# Editing a minibinder against a Bdellovibrionota DUF4189 protein

The target is a DUF4189 domain-containing protein from Bdellovibrionota, possibly just one domain of it.

Target sequence: MKSLFLFFLLSVSAGAADCVDMDKDFLEYYGAPKESPLIGLAASVSGEKKDKIICLAESCGSGGCECALYSPVDSCMTRVLEFRGSHKVLGEKKDGMSAILVRKKGDPIAPALKKTFIWNKDRRRYVEDAK

The binder is a helical, 79-residue miniprotein.

Starting sequence: DEERDEFLIRRFLRKYPELLKLYREKPKKFEELAEKKLAKRSEEERERIYRIARRIAEIIGISEREALYIFSYFYFFYR

Folding the sequences together gives this model.
Amino acid sequence: MKSLFLFFLLSVSAGAADCVDMDKDFLEYYGAPKESPLIGLAASVSGEKKDKIICLAESCGSGGCECALYSPVDSCMTRVLEFRGSHKVLGEKKDGMSAILVRKKGDPIAPALKKTFIWNKDRRRYVEDAK
Amino acid sequence: DEERDEFLIRRFLRKYPELLKLYREKPKKFEELAEKKLAKRSEEERERIYRIARRIAEIIGISEREALYIFSYFYFFYR
């Protein structure tokens, strides 16, 4: 049957082009108004210069901003991590993707927190390293 | 603007269960922190915070004082 083979062909031809409008995807994920101000930051987790962090400008308190990391996955820009705080790209890689340390500054109520995120190829996103 | 206030309220409500647990552990700390931070803000910013807290209190059925303290923490440190 020809329909099964057509399904295969749709997944092959995407080049290095962006597959989503990152700003639109970000606003929709957070349910933000369309004109919400955004902050763009460069990132380098995949070794490609297309990695980008987008933050919600109104969310930036003393504990940092609400942010999402976008990286090419199968040649398409994909939201691969949502986080709040500051980030640091670590040297250790898994499947070509650097681990990410996220820190939330402490305040008089809550202590400082840090979390390490490791790439999970099967889930096509970062997951928290429990250890 | 009202659209931005509604968005801020939605984001607060999503975090409210977590914030309420912290509040119940340290209610005096929330009070002290809110009063300290609010005293350093302009009257315009304080009025916005008070207005949003009143709306939150109506939405979830808590006192305006509790809504103010919990929302102030979210506004200054968590949002």

The site is mostly loops, at target G31–P33, E58–G64 and K105–P111, together with helical Y30 and strand residues L56, E66, R84 and K104. Nothing here is measured in a lab: the structures and the effects of the edits are all computed. Each mutant is compared with the parent sequence, meaning the best design so far.

## L22M, K29R and F76I

With L22M, K29R and F76I, predicted binding is essentially unchanged. Binder M22 only grazes target I109 and A110, and R29 trades packing on I109 for a hydrogen bond to the target's P108 backbone. I76 keeps the backbone hydrogen bond with target S62, which needs no particular side chain. The parent sequence stays.

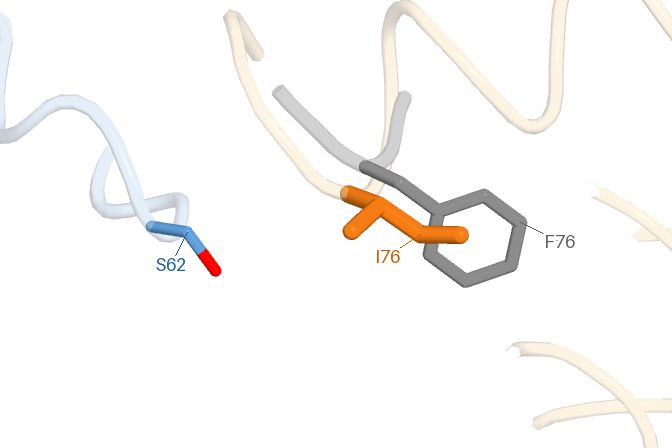
F76I beside target S62, with the old side chain gray, the new one orange and target residues blue. The close-ups each come from a single predicted structure, whose polar contacts are dashed; a bond that most other predictions lack is treated as absent in the text.

## L33V and F77Y

L33V with F77Y comes out ahead in the prediction, and both carry forward. In helix 2, V33 packs on target P108 and I109 as leucine did. In helix 4, Y77 adds a hydroxyl but still packs on target S62, D107 and P108. These contacts don't explain the gain.

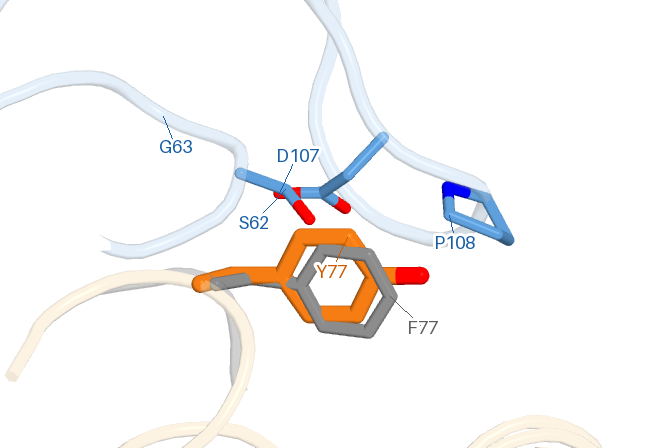
F77Y with target S62, G63, D107 and P108.

## V33Y, I52V and F76H

The calculation favors V33Y, I52V and F76H together, giving a new parent sequence. The larger Y33 reaches target D107 as well as P108 and I109. H76 keeps the backbone bond to target S62 and adds packing and a side-chain hydrogen bond, a natural pairing of imidazole and serine. V52, in helix 3, has no lasting target contact. The added contacts plausibly help, but no edit is isolated.

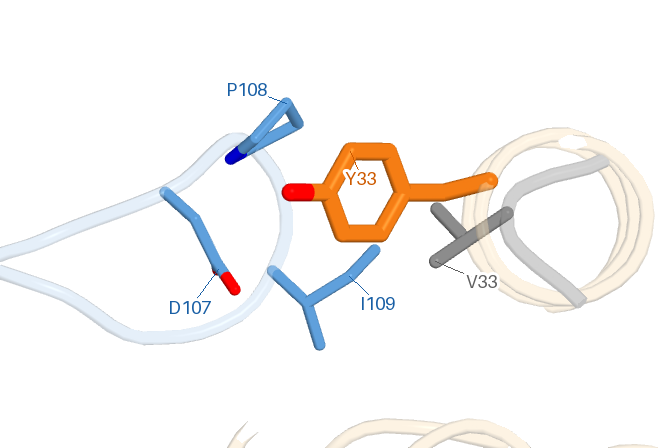
V33Y with target D107, P108 and I109.

## R11G and L22M

R11G plus L22M is far less likely to bind, by the model. Binder R11, in helix 1, packs on target L56 and S59, despite lying near the like-charged R84. Glycine loses that packing and tends to destabilize helices. M22 again only brushes target I109 and A110. Since L22M was tolerated in an earlier combination, R11G is the likelier cause.

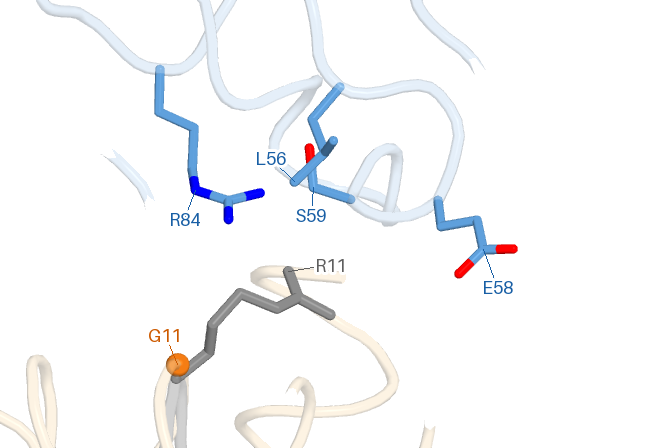
R11G with target L56, E58, S59 and R84.

## R10N

R10N alone sharply reduces predicted binding. Binder R10 hydrogen-bonds to the backbone of target G31, while N10 makes no steady contact, probably because it is too short to reach. Binder K29, Y33 and Y73 also lose contacts along target D107–A110, suggesting that R10 helps seat the whole binder.

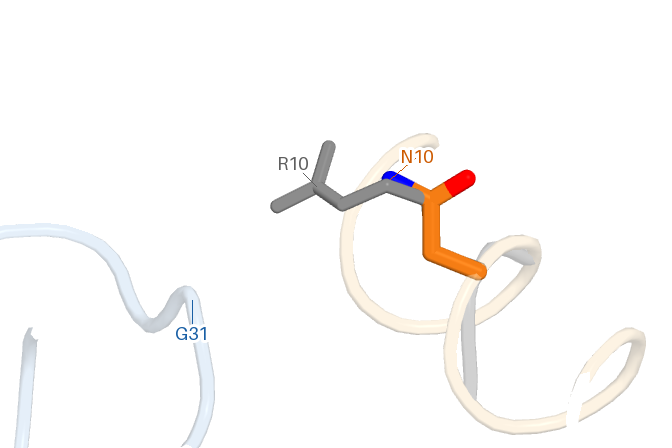
R10N beside target G31.

## R4I, R11Q and F30L

Combining R4I, R11Q and F30L is strongly disfavored by the calculation. Uncharged I4 loses the salt bridge to target E58. Q11 gives up packing on target L56 and S59 for a hydrogen bond to the Y30 backbone, while L30 still packs on target I109. The lost arginine contacts are the obvious suspects, though their shares can't be separated.

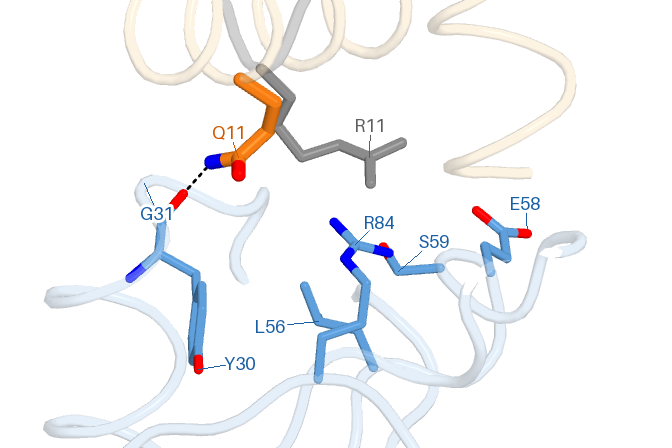
R11Q with target Y30, G31, L56, E58, S59 and R84.

## R11K, F30K and R79Y

The R11K, F30K and R79Y mutant falls far behind in the prediction, and the model cannot place it reliably. In the parent sequence, R11 packs on target L56 and S59, F30 on I109, and the terminal R79 bonds backbone to backbone with S59 and C60. A charged lysine against hydrophobic I109 seems a poor match, but that is only an inference.

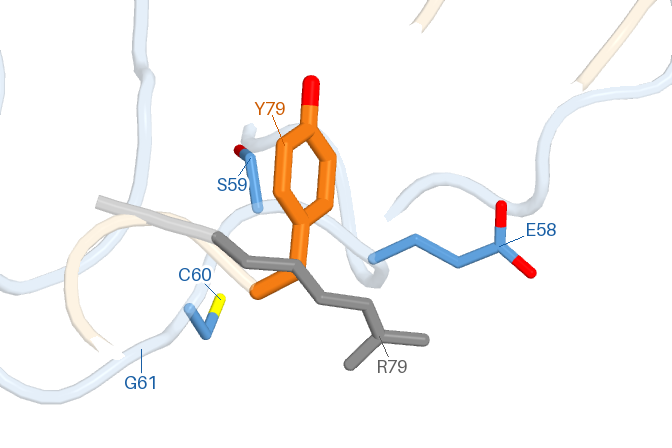
R79Y with target E58, S59, C60 and G61.

## Y77T and Y78Q

Y77T with Y78Q is predicted to be harmful. By now, binder Y77 packs on target S62, G63, K104, K105, D107 and A110, and hydrogen-bonds to the K105 backbone. The small T77 keeps only a backbone bond with G63. Q78 retains its backbone bond to target R84 but loses the packing there. Losing so much aromatic surface probably accounts for the drop.

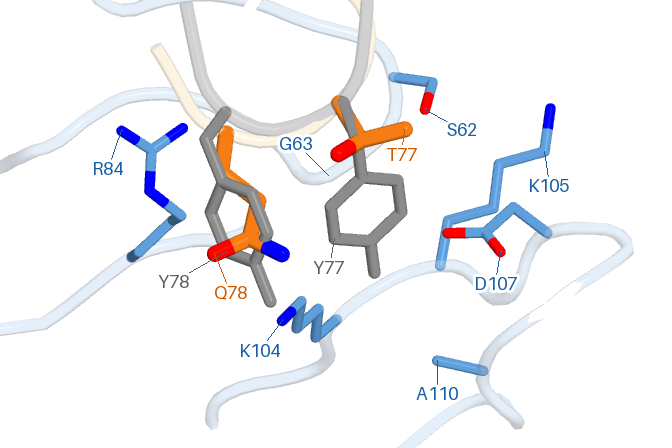
Y77T and Y78Q with target S62, G63, R84, K104, K105, D107 and A110.

## Y77F

Reverting with Y77F reduces predicted binding. The ring still packs on target S62, G63, K104 and D107, but the hydrogen bond to the K105 backbone goes, along with packing on K105 and A110. Only the hydroxyl differs, so it evidently matters here, and it may explain the earlier gain from L33V with F77Y.

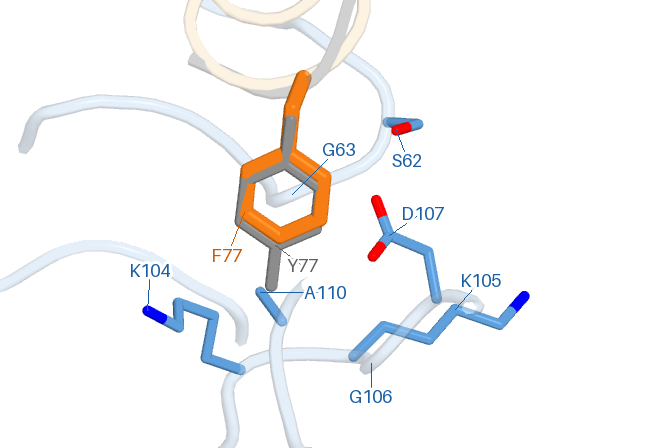
Y77F with target S62, G63, K104–D107 and A110.

## R11K and R79N

R11K paired with R79N comes out behind in the prediction. K11 keeps the charge but only skims target L56, E58 and S59, and N79 loses the backbone bonds with target S59 and C60. Charge alone may not replace arginine's longer, flat-tipped side chain at position 11, although either edit could be responsible.

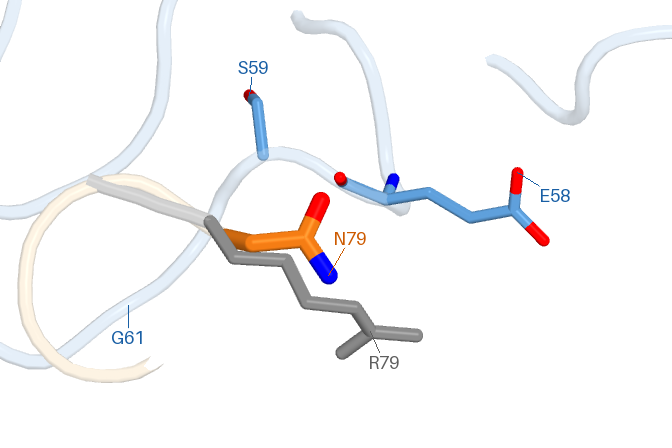
R79N with target E58, S59 and G61.

## F7Y

F7Y is predicted to be harmless, with no clear benefit, so the parent sequence stays. Either ring, projecting from helix 1, packs on target G31, A32, P33 and L56. Tyrosine adds a hydrogen bond to the target's Y30 backbone, but the shared packing seems to be what counts.

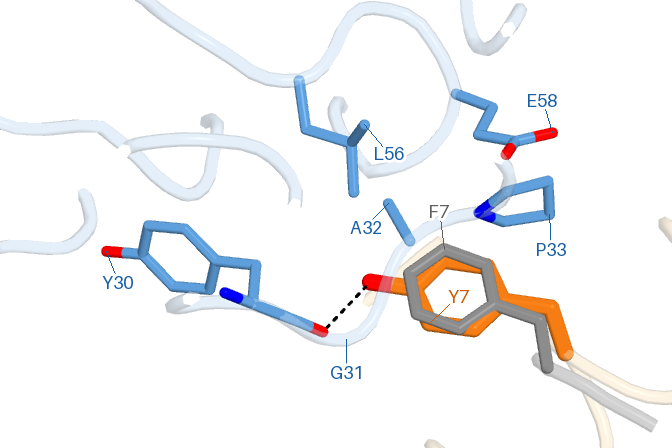
F7Y with target Y30–P33, L56 and E58.

## F7I and Y77M

With F7I and Y77M, predicted binding is greatly reduced, and no dependable bound structure emerges. The edits remove the ring against target G31–P33 and L56 and the ring between the target's S62 and D107 loops. Branched isoleucine and flexible methionine presumably can't reproduce those flat surfaces, though neither is tested alone.

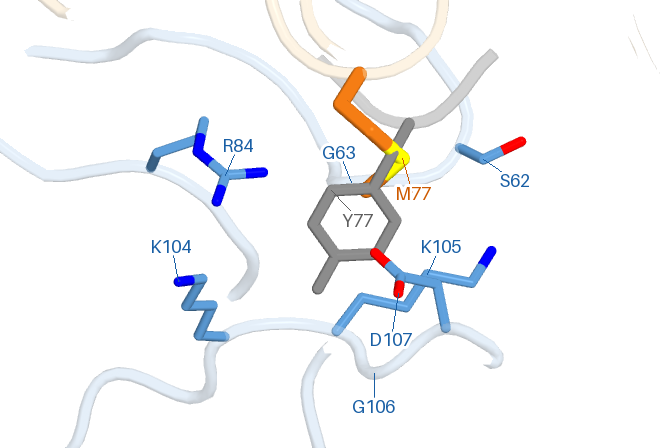
Y77M with target S62, G63, R84 and K104–D107.

## R79G

R79G leaves predicted binding about the same and isn't kept. G79 only lightly meets target E58–G61, without the backbone bonds to S59 and C60. Those bonds therefore look dispensable, which points toward R11K as the problem in its pairing with R79N.

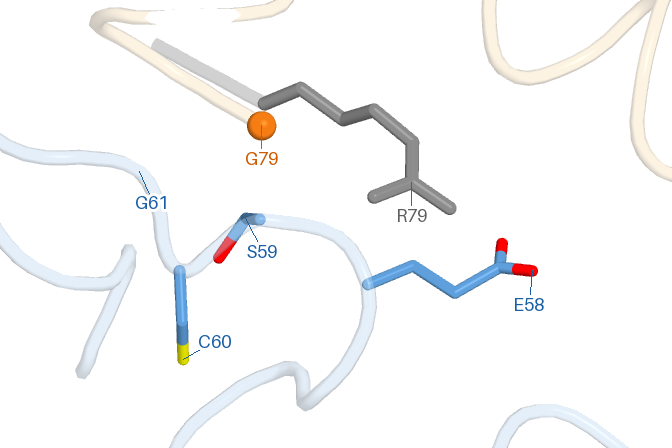
R79G with target E58, S59, C60 and G61.

## Y78D

The calculation has no real preference for Y78D, and the parent sequence stands. D78 keeps the backbone bond and packing with target R84, and forms salt bridges with R84 and K104. An acid suits this basic patch, but the cost of desolvating the charges, or binder contacts lost at target S59, D107 and P108, may cancel the benefit.

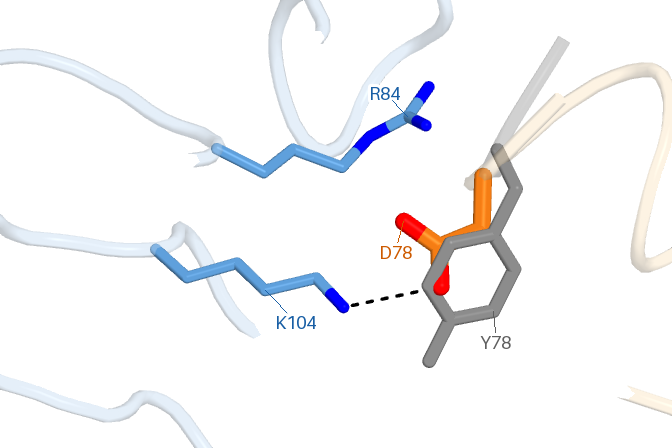
Y78D with target R84 and K104.

## E3Y

E3Y is neutral in the prediction and is not carried forward. Near the start of helix 1, glutamate and tyrosine both pack on target P33. Such different side chains doing the same job suggest a permissive position.

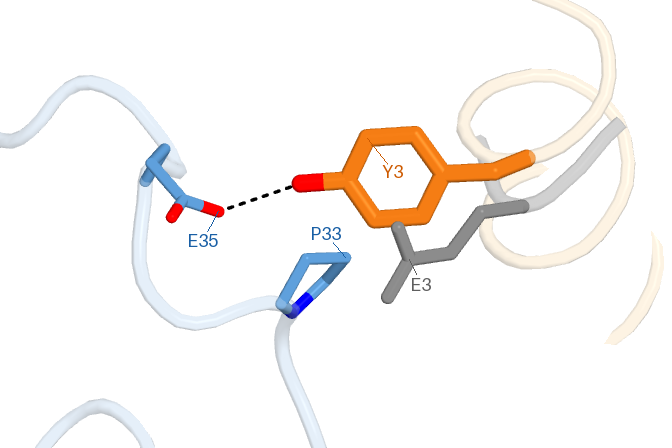
E3Y with target P33 and E35.

## F7M, H76Y and R79N

Together, F7M, H76Y and R79N make binding much less likely, by the model. M7 holds target A32 and P33 but loses G31 and L56. Y76 keeps its packing and backbone bond with target S62 but not the side-chain hydrogen bond. N79 is again loosely engaged. Since glycine is tolerated at 79, the other two edits look more suspect.

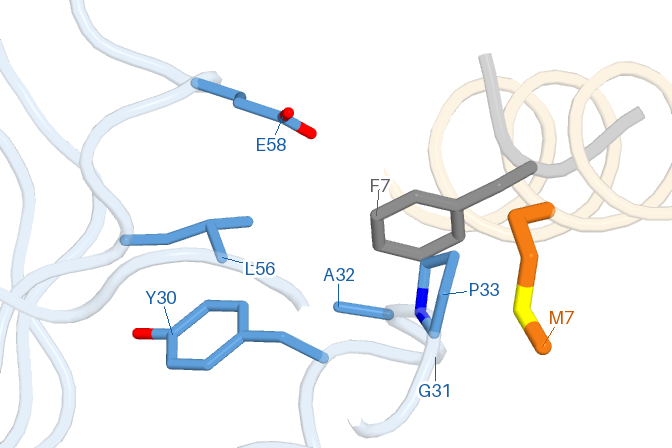
F7M with target Y30–P33, L56 and E58.

## R11K and Y78W

R11K with Y78W is predicted to be very harmful. K11 finds a salt bridge with target E66, but stays near R84 and loses the packing on L56 and S59. Bulky W78 keeps the backbone bond to target R84 without packing on it. The new salt bridge apparently cannot make up for these losses.

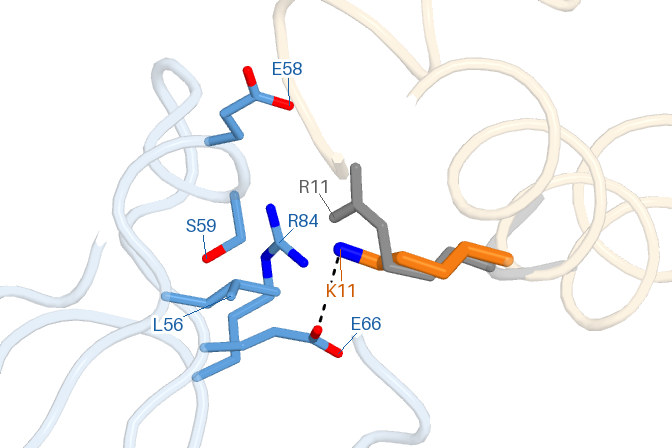
R11K with target L56, E58, S59, E66 and R84.

## L22Y

L22Y improves predicted binding and is kept. Leucine at this helix 1 position packs only on target I109, whereas tyrosine covers I109, A110 and P111. A broad ring probably suits this nonpolar stretch of loop, which methionine only grazed.

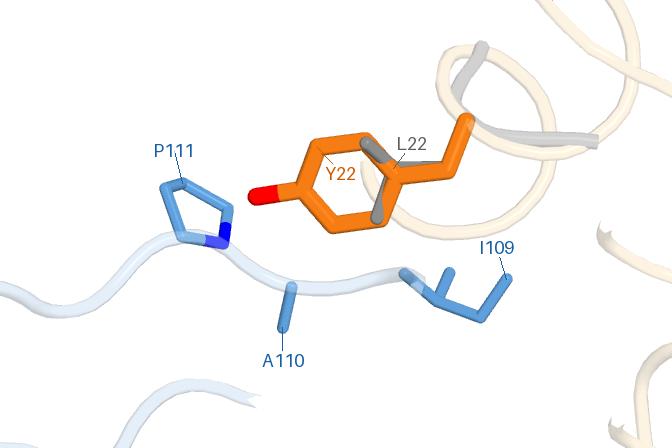
L22Y with target I109, A110 and P111.

## What this target wants from a binder

The L22Y mutant is the best design overall, far ahead of the start in the prediction and with a confidently modelled interface. Relative to the start, it carries L22Y, L33Y, I52V, F76H and F77Y.

Final sequence: DEERDEFLIRRFLRKYPELLKYYREKPKKFEEYAEKKLAKRSEEERERIYRVARRIAEIIGISEREALYIFSYFYHYYR

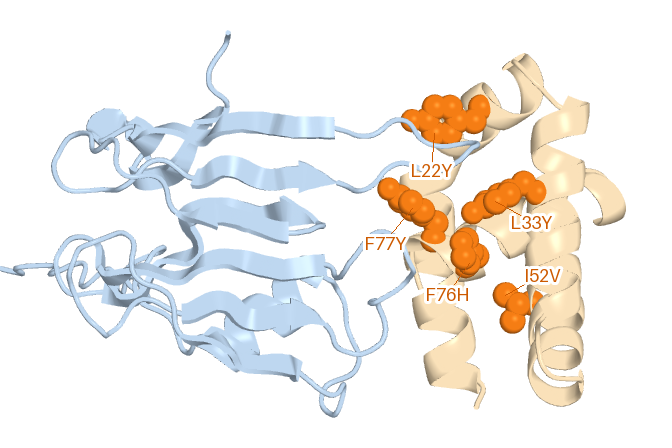
The final complex, with the target pale blue, the binder pale orange and side chains that differ from the start as orange spheres.

The predictions favor aromatic side chains against the target's loops. Binder Y22, F30 and Y33 cover target D107–P111, and position 7 takes phenylalanine or tyrosine against G31–P33 and L56. Position 77 wants tyrosine, for both its packing and its hydrogen bond to the target's K105 backbone. Single edits support the choices at 22 and 77, while Y33 and H76, the partner of target S62, are supported only in combination.

The predictions also favor keeping the helix 1 arginines. Binder R10 reaches the target's G31 backbone, and R11 packs on L56 and S59. Every mutant replacing R11 falls behind, even with lysine, though all carry other edits. The salt bridge from binder R4 to target E58 may help too.

There is more freedom at binder positions 3 and 79, and 78 accepts aspartate. By the model, the things to avoid are shortening R10, removing the Y77 hydroxyl and, less certainly, replacing R11 or the ring at 7. An extra hydrogen bond or salt bridge does not by itself guarantee better predicted binding.